The starting design is an antibody Fv modelled against the sulfur carrier protein ThiS from Vibrio, with VH lying across the target's strands and neighbouring loops and VL holding its C-terminal tail. Structures and changes in binding all come from prediction, and none has been tested at the bench.

Target: MQIKINDQTYSFEDGLTLSAVIDRQTLPQSGSVYALNEQIIPKVNWEKTPLKDGDEIALFQVIAGG

Starting design: VH: EVQLVESGPSLVKPSQTLSLTCSVTGDSSINRAWNWIRKFPGNKLEFMGYIIGLGYTIYKPSLKSRISITRDTSKNQYFLQLNSVTAEDTATYYCAREHQGLYRRDNRIDYWGQGTSVTVSS VL: DIQMTQTTSSLSASLGDGITISCRASQDISNYLNWYQQKPDGTVKLLIYYASTLHSGVPSRFSGSGSGTDYSLTISNLEQEDIATYFCQQDNSLPYTFGGGTKLEIK

Here is the predicted structure of the unmutated complex.
């Protein structure tokens, strides 16, 4: 399956969850917001959110306030 | 190709609300933060706040009681409101696009508008 | 808030020279330091991000260096188009903060 993460497209085997892609690509977990097809996915739901071909993940880095 | 254009009044009276529009062409990507930054007389730059593509806002704490940043995604426009202005709010106001990468080190403000000059005076 | 200091407010150099512009943070910013160029017509462009990464389309005569609290922008082989004011900015912590700028003039 082809998954877009921000501006780049990646290939993965079928059947991965959002948490599996985050782990596989070593993407940030703390201080980050993930959206799947423009819908925010809370961290508690990452491991139970399946991905499919053509899905778009948007990742935002929350910078700690000073 | 990516263009940001600020628009709004050039003169605002004290105690009124300053309202500005940032019109964006050439980009509709969601992984952006849309910044408002102002430049005071004497060339001091100040970050005011941003709105991300999902609609969440971050404001500079000292402005938080007076500032509102909103969006109209159908028009690809972003709005700044600054309430209860004084002469100290006289500045050139910029909107600026921030790219949000996969890793924090790839984040950067990569496009700026030309700026719009606002004077607060009676 | 993190204070960003550019102690040199203006400098003058000749075409073909190299110059270095300094920027100091009031605390460690872990290379979250960006450089911008503002031309006399007001146009602002990103030059360098993450202390040393050259932004796409920026000439290789621009380079960034530094770590911790001390950062520098180096411009080699100065050209007429380099007449501008240069700002550093940290994005280690919110609110983002900027240096006071360094105006470059070419004789």
């Amino acid at each position: 399956m082809q998954i877009k993460i921000n501006d780049q497209t990646y290939s993965f085997e079928d059947g991965l969850t959002l948490s599996a892609v985050i782990d596989r690509q070593t993407l940030p977990q703390s201080g980050s917001v993930y959206a799947l097809n423009e819908q925010i996915i809370p961290k508690v739901n990452w491991e139970k959110t399946p991905l499919k071909d053509g899905d778009e993940i948007a990742l935002f880095q929350v910078i700690a306030g000073g | 190709e990516v263009q940001l254009v600020e628009s709004g009044p050039s003169l605002v009276k004290p105690s009124q609300t300053l309202s500005l529009t940032c019109s964006v062409t050439g980009d509709s990507s969601i992984n952006r933060a849309w910044n408002w930054i102002r430049k005071f007389p004497g060339n001091k730059l100040e970050f005011m706040g941003y709105i991300i593509g999902l609609g969440y806002t971050i404001y500079k704490p000292s402005l938080k009681s007076r500032i509102s940043i909103t969006r109209d995604t159908s028009k690809n426009q972003y709005f700044l409101q600054l309430n209860s202005v004084t002469a100290e709010d006289t500045a050139t106001y910029y909107c600026a696009r921030e790219h949000q990468g996969l890793y924090r080190r790839d984040n950067r403000i990569d496009y700026w508008g030309q700026g719009t000059s606002v004077t607060v005076s009676s | 808030d993190i204070q960003m200091t550019q102690t040199t407010s203006s400098l003058s150099a000749s075409l073909g020279d190299g110059i270095t512009i300094s920027c100091r943070a009031s605390q460690d910013i872990s290379n979250y330091l960006n450089w911008y160029q503002q031309k006399p017509d007001g146009t602002v462009k990103l030059l360098i991000y993450y202390a040393s990464t050259l932004h796409s389309g920026v000439p290789s005569r621009f380079s960034g260096s530094g770590s911790g609290t001390d950062y520098s922008l180096t411009i080699s082989n100065l050209e007429q188009e380099d007449i501008a004011t240069y700002f550093c900015q940290q994005d280690n912590s919110l609110p983002y903060t900027f240096g006071g700028g360094t105006k470059l003039e070419i004789k």

Numbering runs sequentially along each chain, and residues without a VH or VL label belong to the target. VH CDR2 covers a hydrophobic patch around Ile40 and Phe60, VH CDR3 hydrogen-bonds to Asn6 and Gln61, and VH Arg32 forms a salt bridge with Asp7. VL CDR3 meets the tail from Ile63 to Gly66. This design is the first template, the running best against which variants are judged.

The first round pairs VH G53L with VH N107H, replacing residues that graze Phe60 and Gln61, respectively. The interface is plausibly far less stable. No reliable binding mode emerges; leucine may crowd a turn suited to glycine, although the histidine could also be responsible.

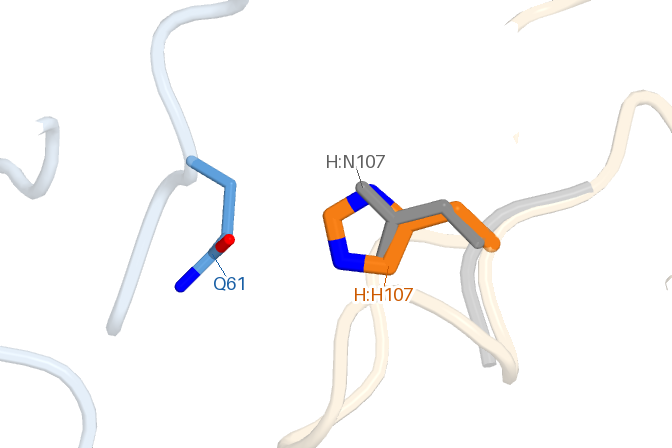
VH N107H beside Gln61, with the old side chain gray, the new one orange and target residues blue. Each close-up shows one of several predicted models, with close polar atoms joined by dashes; the text counts only contacts that most of the models share.

VH R105I replaces an arginine with no lasting target contact. The predicted grip is about as tight as before. Isoleucine finds no partner either, which probably explains why losing the charge matters little.

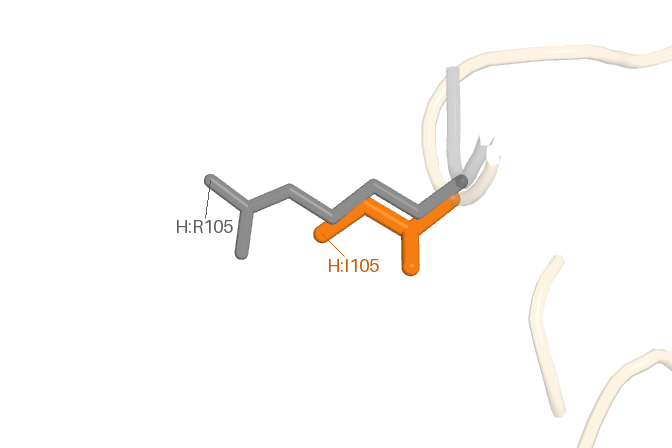
VH R105I, with no target residue near enough to draw.

Next come VH G53A, VH L102I and VL Y96L. The glycine skims Phe60, the tyrosine rests against Ile63, and the leucine contacts Ile5, Asn6, Tyr10 and Leu27 while its backbone bonds to Gln61. Together the substitutions reduce predicted affinity. The Fv cannot be placed with confidence; isoleucine's branch near the backbone might disturb the bond to Gln61, but its effect is not isolated.

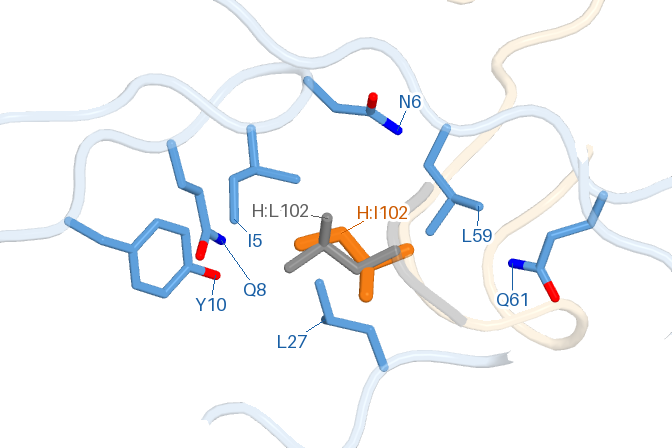
VH L102I among Ile5, Asn6, Tyr10, Leu27 and Gln61.

VH G53R and VH L102F revisit the glycine near Phe60 and the leucine lying against Ile5 and its neighbours. They are expected to weaken the complex greatly. The pose is again uncertain, perhaps because one or both larger side chains lack room.

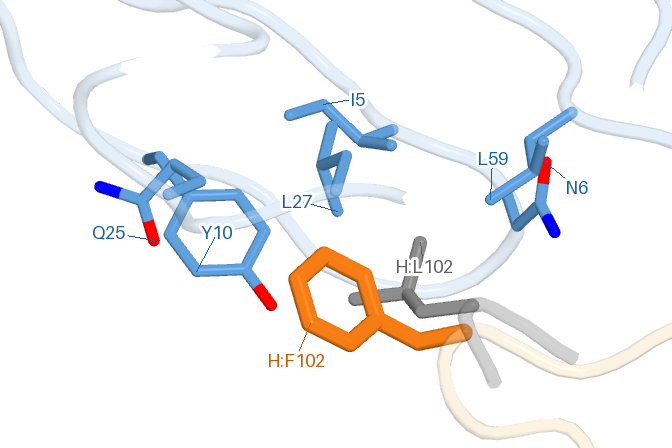
VH L102F near Ile5, Asn6, Tyr10 and Leu27.

VH L54Y alters a leucine touching Ala35, Glu38, Ile40 and Phe60, while VL L94I alters one that lies against Ile63 and makes backbone bonds with Ala64 and Gly66. The variant is predicted to bind more loosely. Its contacts cannot be read reliably, though both substitutions keep hydrophobic character, suggesting that this alone is insufficient.

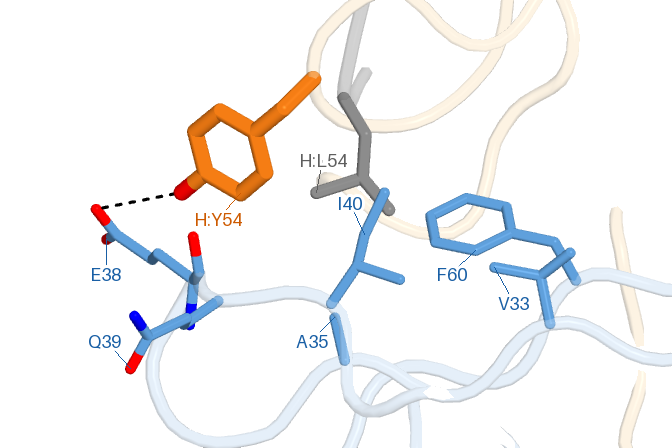
VH L54Y near Ala35, Glu38, Ile40 and Phe60.

In the next round, VH L54Y at that same patch joins VH N31G and VL S93N, whose original residues touch Asn6 and brush the tail, respectively. The interface is plausibly less stable. No dependable pose results. The tyrosine's ring may fit poorly, being common to this round and the previous one, but it is never tested alone.

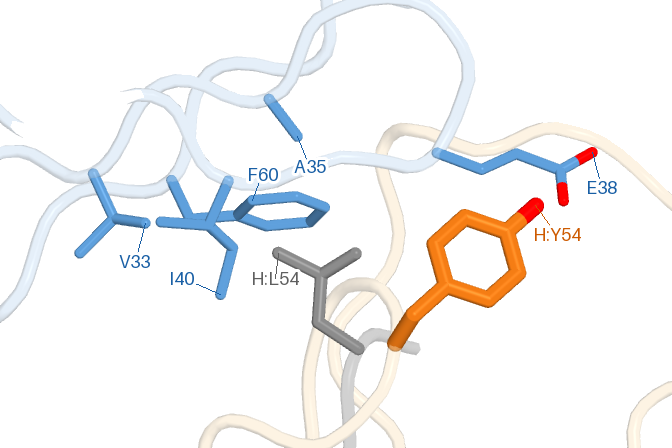
VH L54Y with Val33, Glu38, Ile40 and Phe60.

VH N31R, VH Q100Y and VL L94Q replace the asparagine against Asn6, the glutamine bonded to Asn6 and Gln61, and the leucine against Ile63. The modelled grip is looser. With the placement unresolved, one can only infer that tyrosine fails to reproduce the glutamine's bond to the Gln61 backbone, or that a polar amide suits Ile63 poorly.

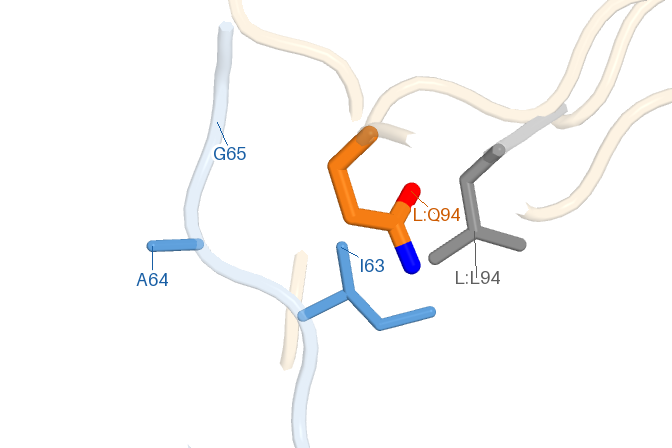
VL L94Q beside Ile63, Ala64 and Gly65.

VH Y56S, VH N107D and VL L94F change residues that cover Ile40, graze Gln61 and hold the tail, respectively. Predicted affinity falls sharply. The model settles on no clear arrangement; serine would leave Ile40 less covered, and phenylalanine could displace the tail.

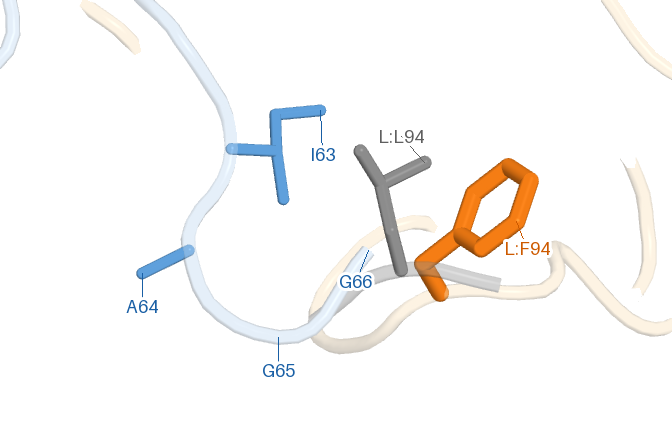
VL L94F alongside Ile63, Ala64, Gly65 and Gly66.

VH G53S and VH L54I alter neighbours over the Phe60 patch, accompanied by VH N107D at the edge of Gln61. The combination is expected to leave the complex much weaker. No trustworthy pose is found, and a serine followed by a β-branched residue may restrict the CDR2 turn.

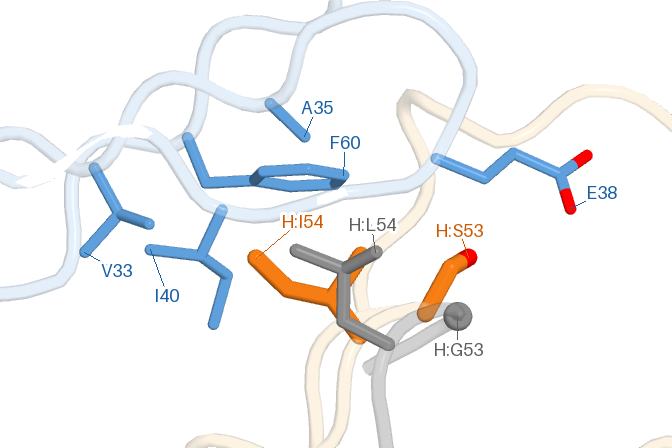
VH L54I and VH G53S near Glu38, Ile40 and Phe60.

VH I52S, VH G53S and VL S93E replace an isoleucine against Phe60, the adjacent glycine and a serine skimming the tail. Predicted binding is far looser. The docking is unresolved, but serine would give up hydrophobic contact with Phe60. Every variant lacking VH Gly53 has fared worse, suggesting a need for glycine, although other substitutions are always present.

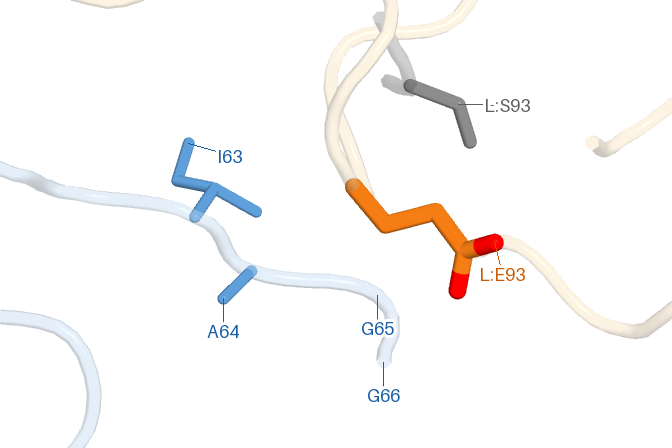
VL S93E beside Ile63, Ala64, Gly65 and Gly66.

VL N92D puts a charge on a residue that only grazes Ile63. The interface is plausibly about as stable as before. Aspartate brushes Ile63 and Ala64, and the backbone bond between VL Leu94 and Gly66 disappears, apparently at little net cost.

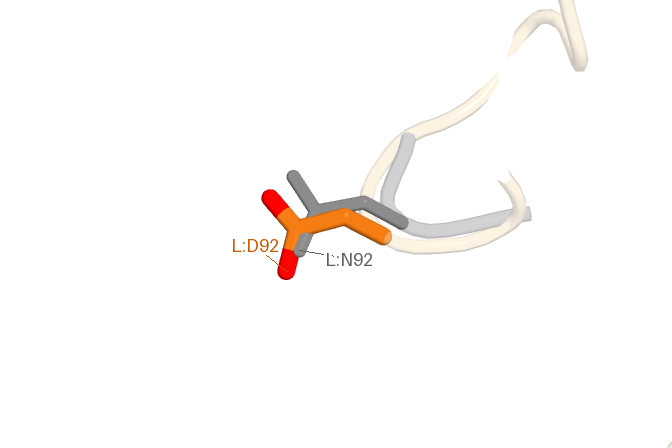
VL N92D, with no target residue within drawing range.

The next round combines VH S28K, VH L54K and VH G55D. Of the old residues, only the leucine has steady contacts, with Ala35, Glu38, Ile40 and Phe60. The predicted grip is tighter, and this variant becomes the template. VH Lys54 lies against Glu38 and bonds to it backbone to backbone, while the other new residues stay clear of the target. VH Ile30 gains Glu56 and Ile57, and VH Ile52 gains Val33; contacts with Leu27 and Gln25 lapse, as does that of VL Tyr96 with Ile63. Lysine plausibly suits its acidic neighbour, but no salt bridge is seen and the credit cannot be divided.

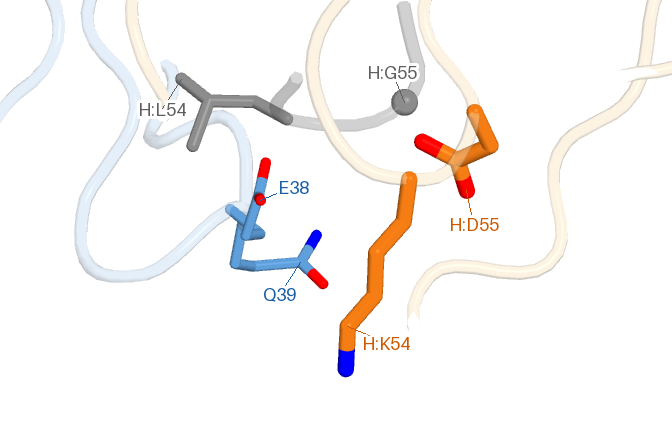
VH L54K and VH G55D near Glu38 and Gln39, with the old binder laid onto the new pose.

VH Q100M replaces the glutamine that now touches Phe60 as well as bonding to Asn6 and the Gln61 backbone. The substitution reduces predicted affinity. Methionine keeps the Phe60 contact but loses both bonds, and a new bond from VH Ser29 to Asp7 does not appear to compensate. The position probably needs the amide, which a thioether of similar length cannot imitate.

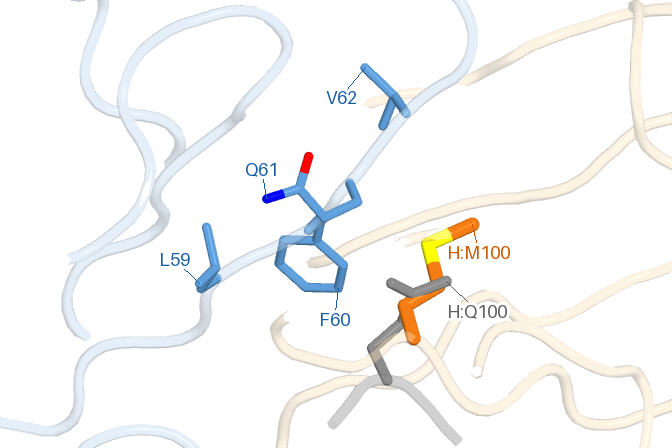
VH Q100M among Leu59, Phe60, Gln61 and Val62.

VH E98L, VH Y103N and VH R104F change a glutamate without steady contact, a tyrosine grazing Gln61 and an arginine against Ile63. They are expected to weaken the complex. The leucine stays clear, the asparagine still grazes Gln61, and phenylalanine spreads over Gln61, Ile63 and Ala64. However, VH Gly101 loses a backbone bond to Asn6, so the broader contact may come at the expense of loop geometry.

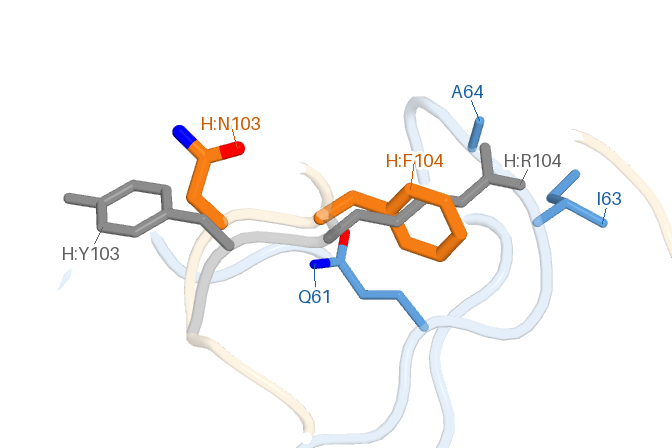
VH R104F and VH Y103N near Gln61, Ile63 and Ala64.

VH R32K is paired with VH R105I; in this template the first arginine only brushes Asp7 and Phe60, and the second has no steady partner. The variant is predicted to bind more tightly and becomes the template. Lysine just reaches Phe60, and isoleucine remains out of contact. VH Ile30 gains Asn6 but leaves Glu38 and Ile57, VH Ile52 leaves Val33, and VH Arg104 gains Gln61. The earlier neutrality of R105I hints at R32K, but that test used another template, and the contacts offer no clear explanation.

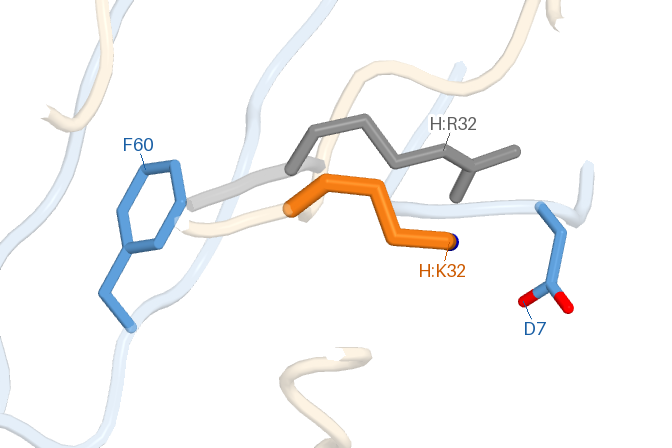
VH R32K near Asp7 and Phe60.

VH G101L and VL Y96I replace a glycine skimming Asn6, Leu59 and Gln61 and a tyrosine grazing Ile63. The interface is plausibly less stable. The leucine makes only glancing contacts and the isoleucine none that last. Despite gains elsewhere, VH Ile30 loses Asn6 and VL Leu94 loses Ile63, perhaps because added bulk in VH CDR3 shifts the fit.

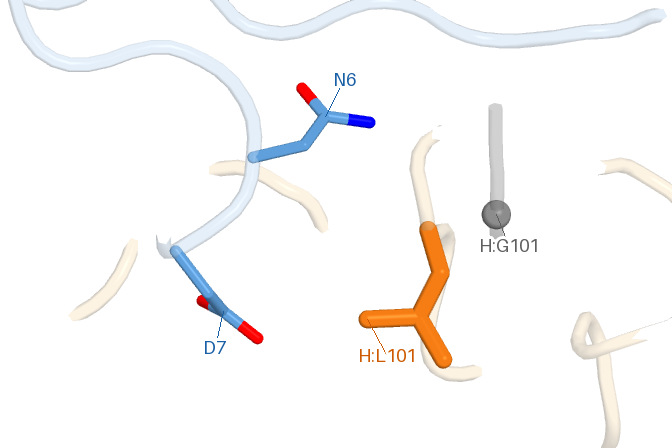
VH G101L beside Asn6 and Asp7.

VL Y96H changes the same tyrosine at the fringe of Ile63. The modelled grip is essentially no tighter or looser, and the template stands. Histidine has no steady contact, while VL Leu94 gains a backbone bond with Ile63, VH Tyr56 reaches Val33 and VH Leu102 reaches Asn6. The tyrosine thus seems dispensable here, casting more suspicion on G101L in the previous round.

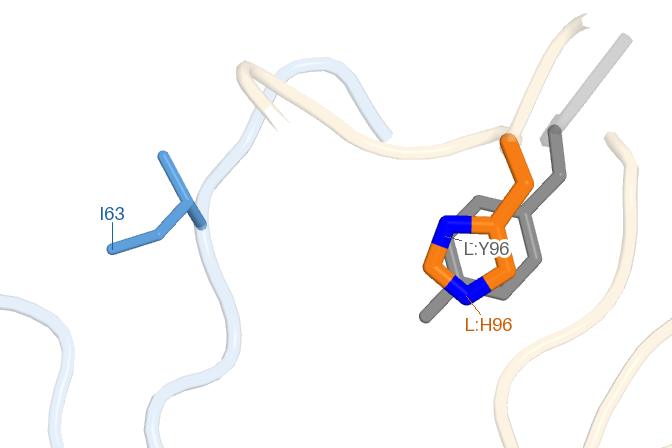
VL Y96H near Ile63.

VH Y103N shortens a side chain that brushes Pro28 and Gln61. The substitution enhances predicted affinity and is carried forward. Asparagine only grazes Gln61, but the VH Gln100 backbone bonds to Asn6, VH Leu102 contacts Asn6, and VL Ser93 meets Gly65. Removing an underused ring probably lets the loop seat better. The earlier loss with Y103N may therefore reflect E98L or R104F, although the template differed.

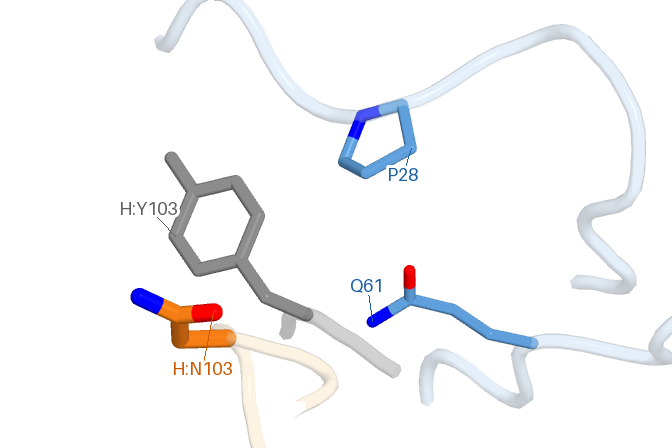
VH Y103N near Pro28 and Gln61.

This variant is the best overall, with a confidently modelled interface and far stronger predicted binding than the start. It carries S28K, R32K, L54K, G55D, Y103N and R105I, all in VH.

Final design: VH: EVQLVESGPSLVKPSQTLSLTCSVTGDKSINKAWNWIRKFPGNKLEFMGYIIGKDYTIYKPSLKSRISITRDTSKNQYFLQLNSVTAEDTATYYCAREHQGLNRIDNRIDYWGQGTSVTVSS VL: DIQMTQTTSSLSASLGDGITISCRASQDISNYLNWYQQKPDGTVKLLIYYASTLHSGVPSRFSGSGSGTDYSLTISNLEQEDIATYFCQQDNSLPYTFGGGTKLEIK

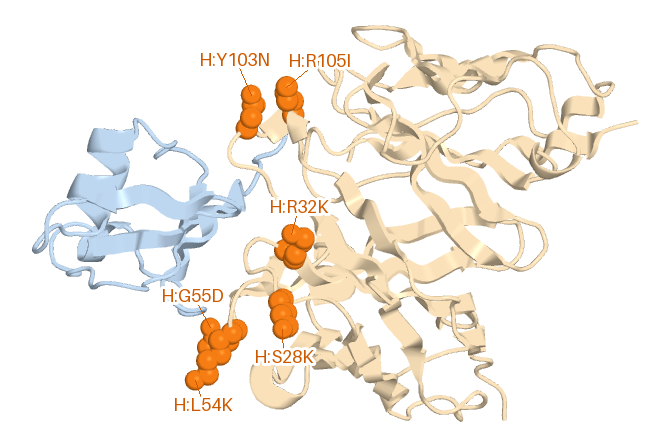
The final complex, with the target pale blue, the binder pale orange and side chains that differ from the start as orange spheres.

The predictions favor hydrophobic cover for the target's strand face: VH Ile52 and Tyr56 over Val33 and Ile40, with the former also against Phe60, and VH Ile30 against Lys4, Asn6, Glu56 and Ala58. Beside Glu38 they favor basic residues, with VH Lys54 making a backbone bond and framework VH Arg71 a salt bridge. At Asn6 and Gln61 they favor the hydrogen-bonding amide of VH Gln100, followed by Gly101 and Leu102, whose backbones bond to Gln61, and a compact asparagine at VH 103. VH Arg104 lies against Gln61 and Ile63, while the small polar side chains of VL Gln27 and Ser93 bond to the Gly66 backbone.

The clearest thing to avoid is exchanging the VH Gln100 amide for a nonpolar group. On weaker evidence, drawn from combined substitutions, the predictions also favor keeping the glycines at VH 53 and 101 and the leucines at VH 102 and VL 94, and avoiding tyrosine at VH 54 or serine in place of the hydrophobic residues at VH 52 and 56.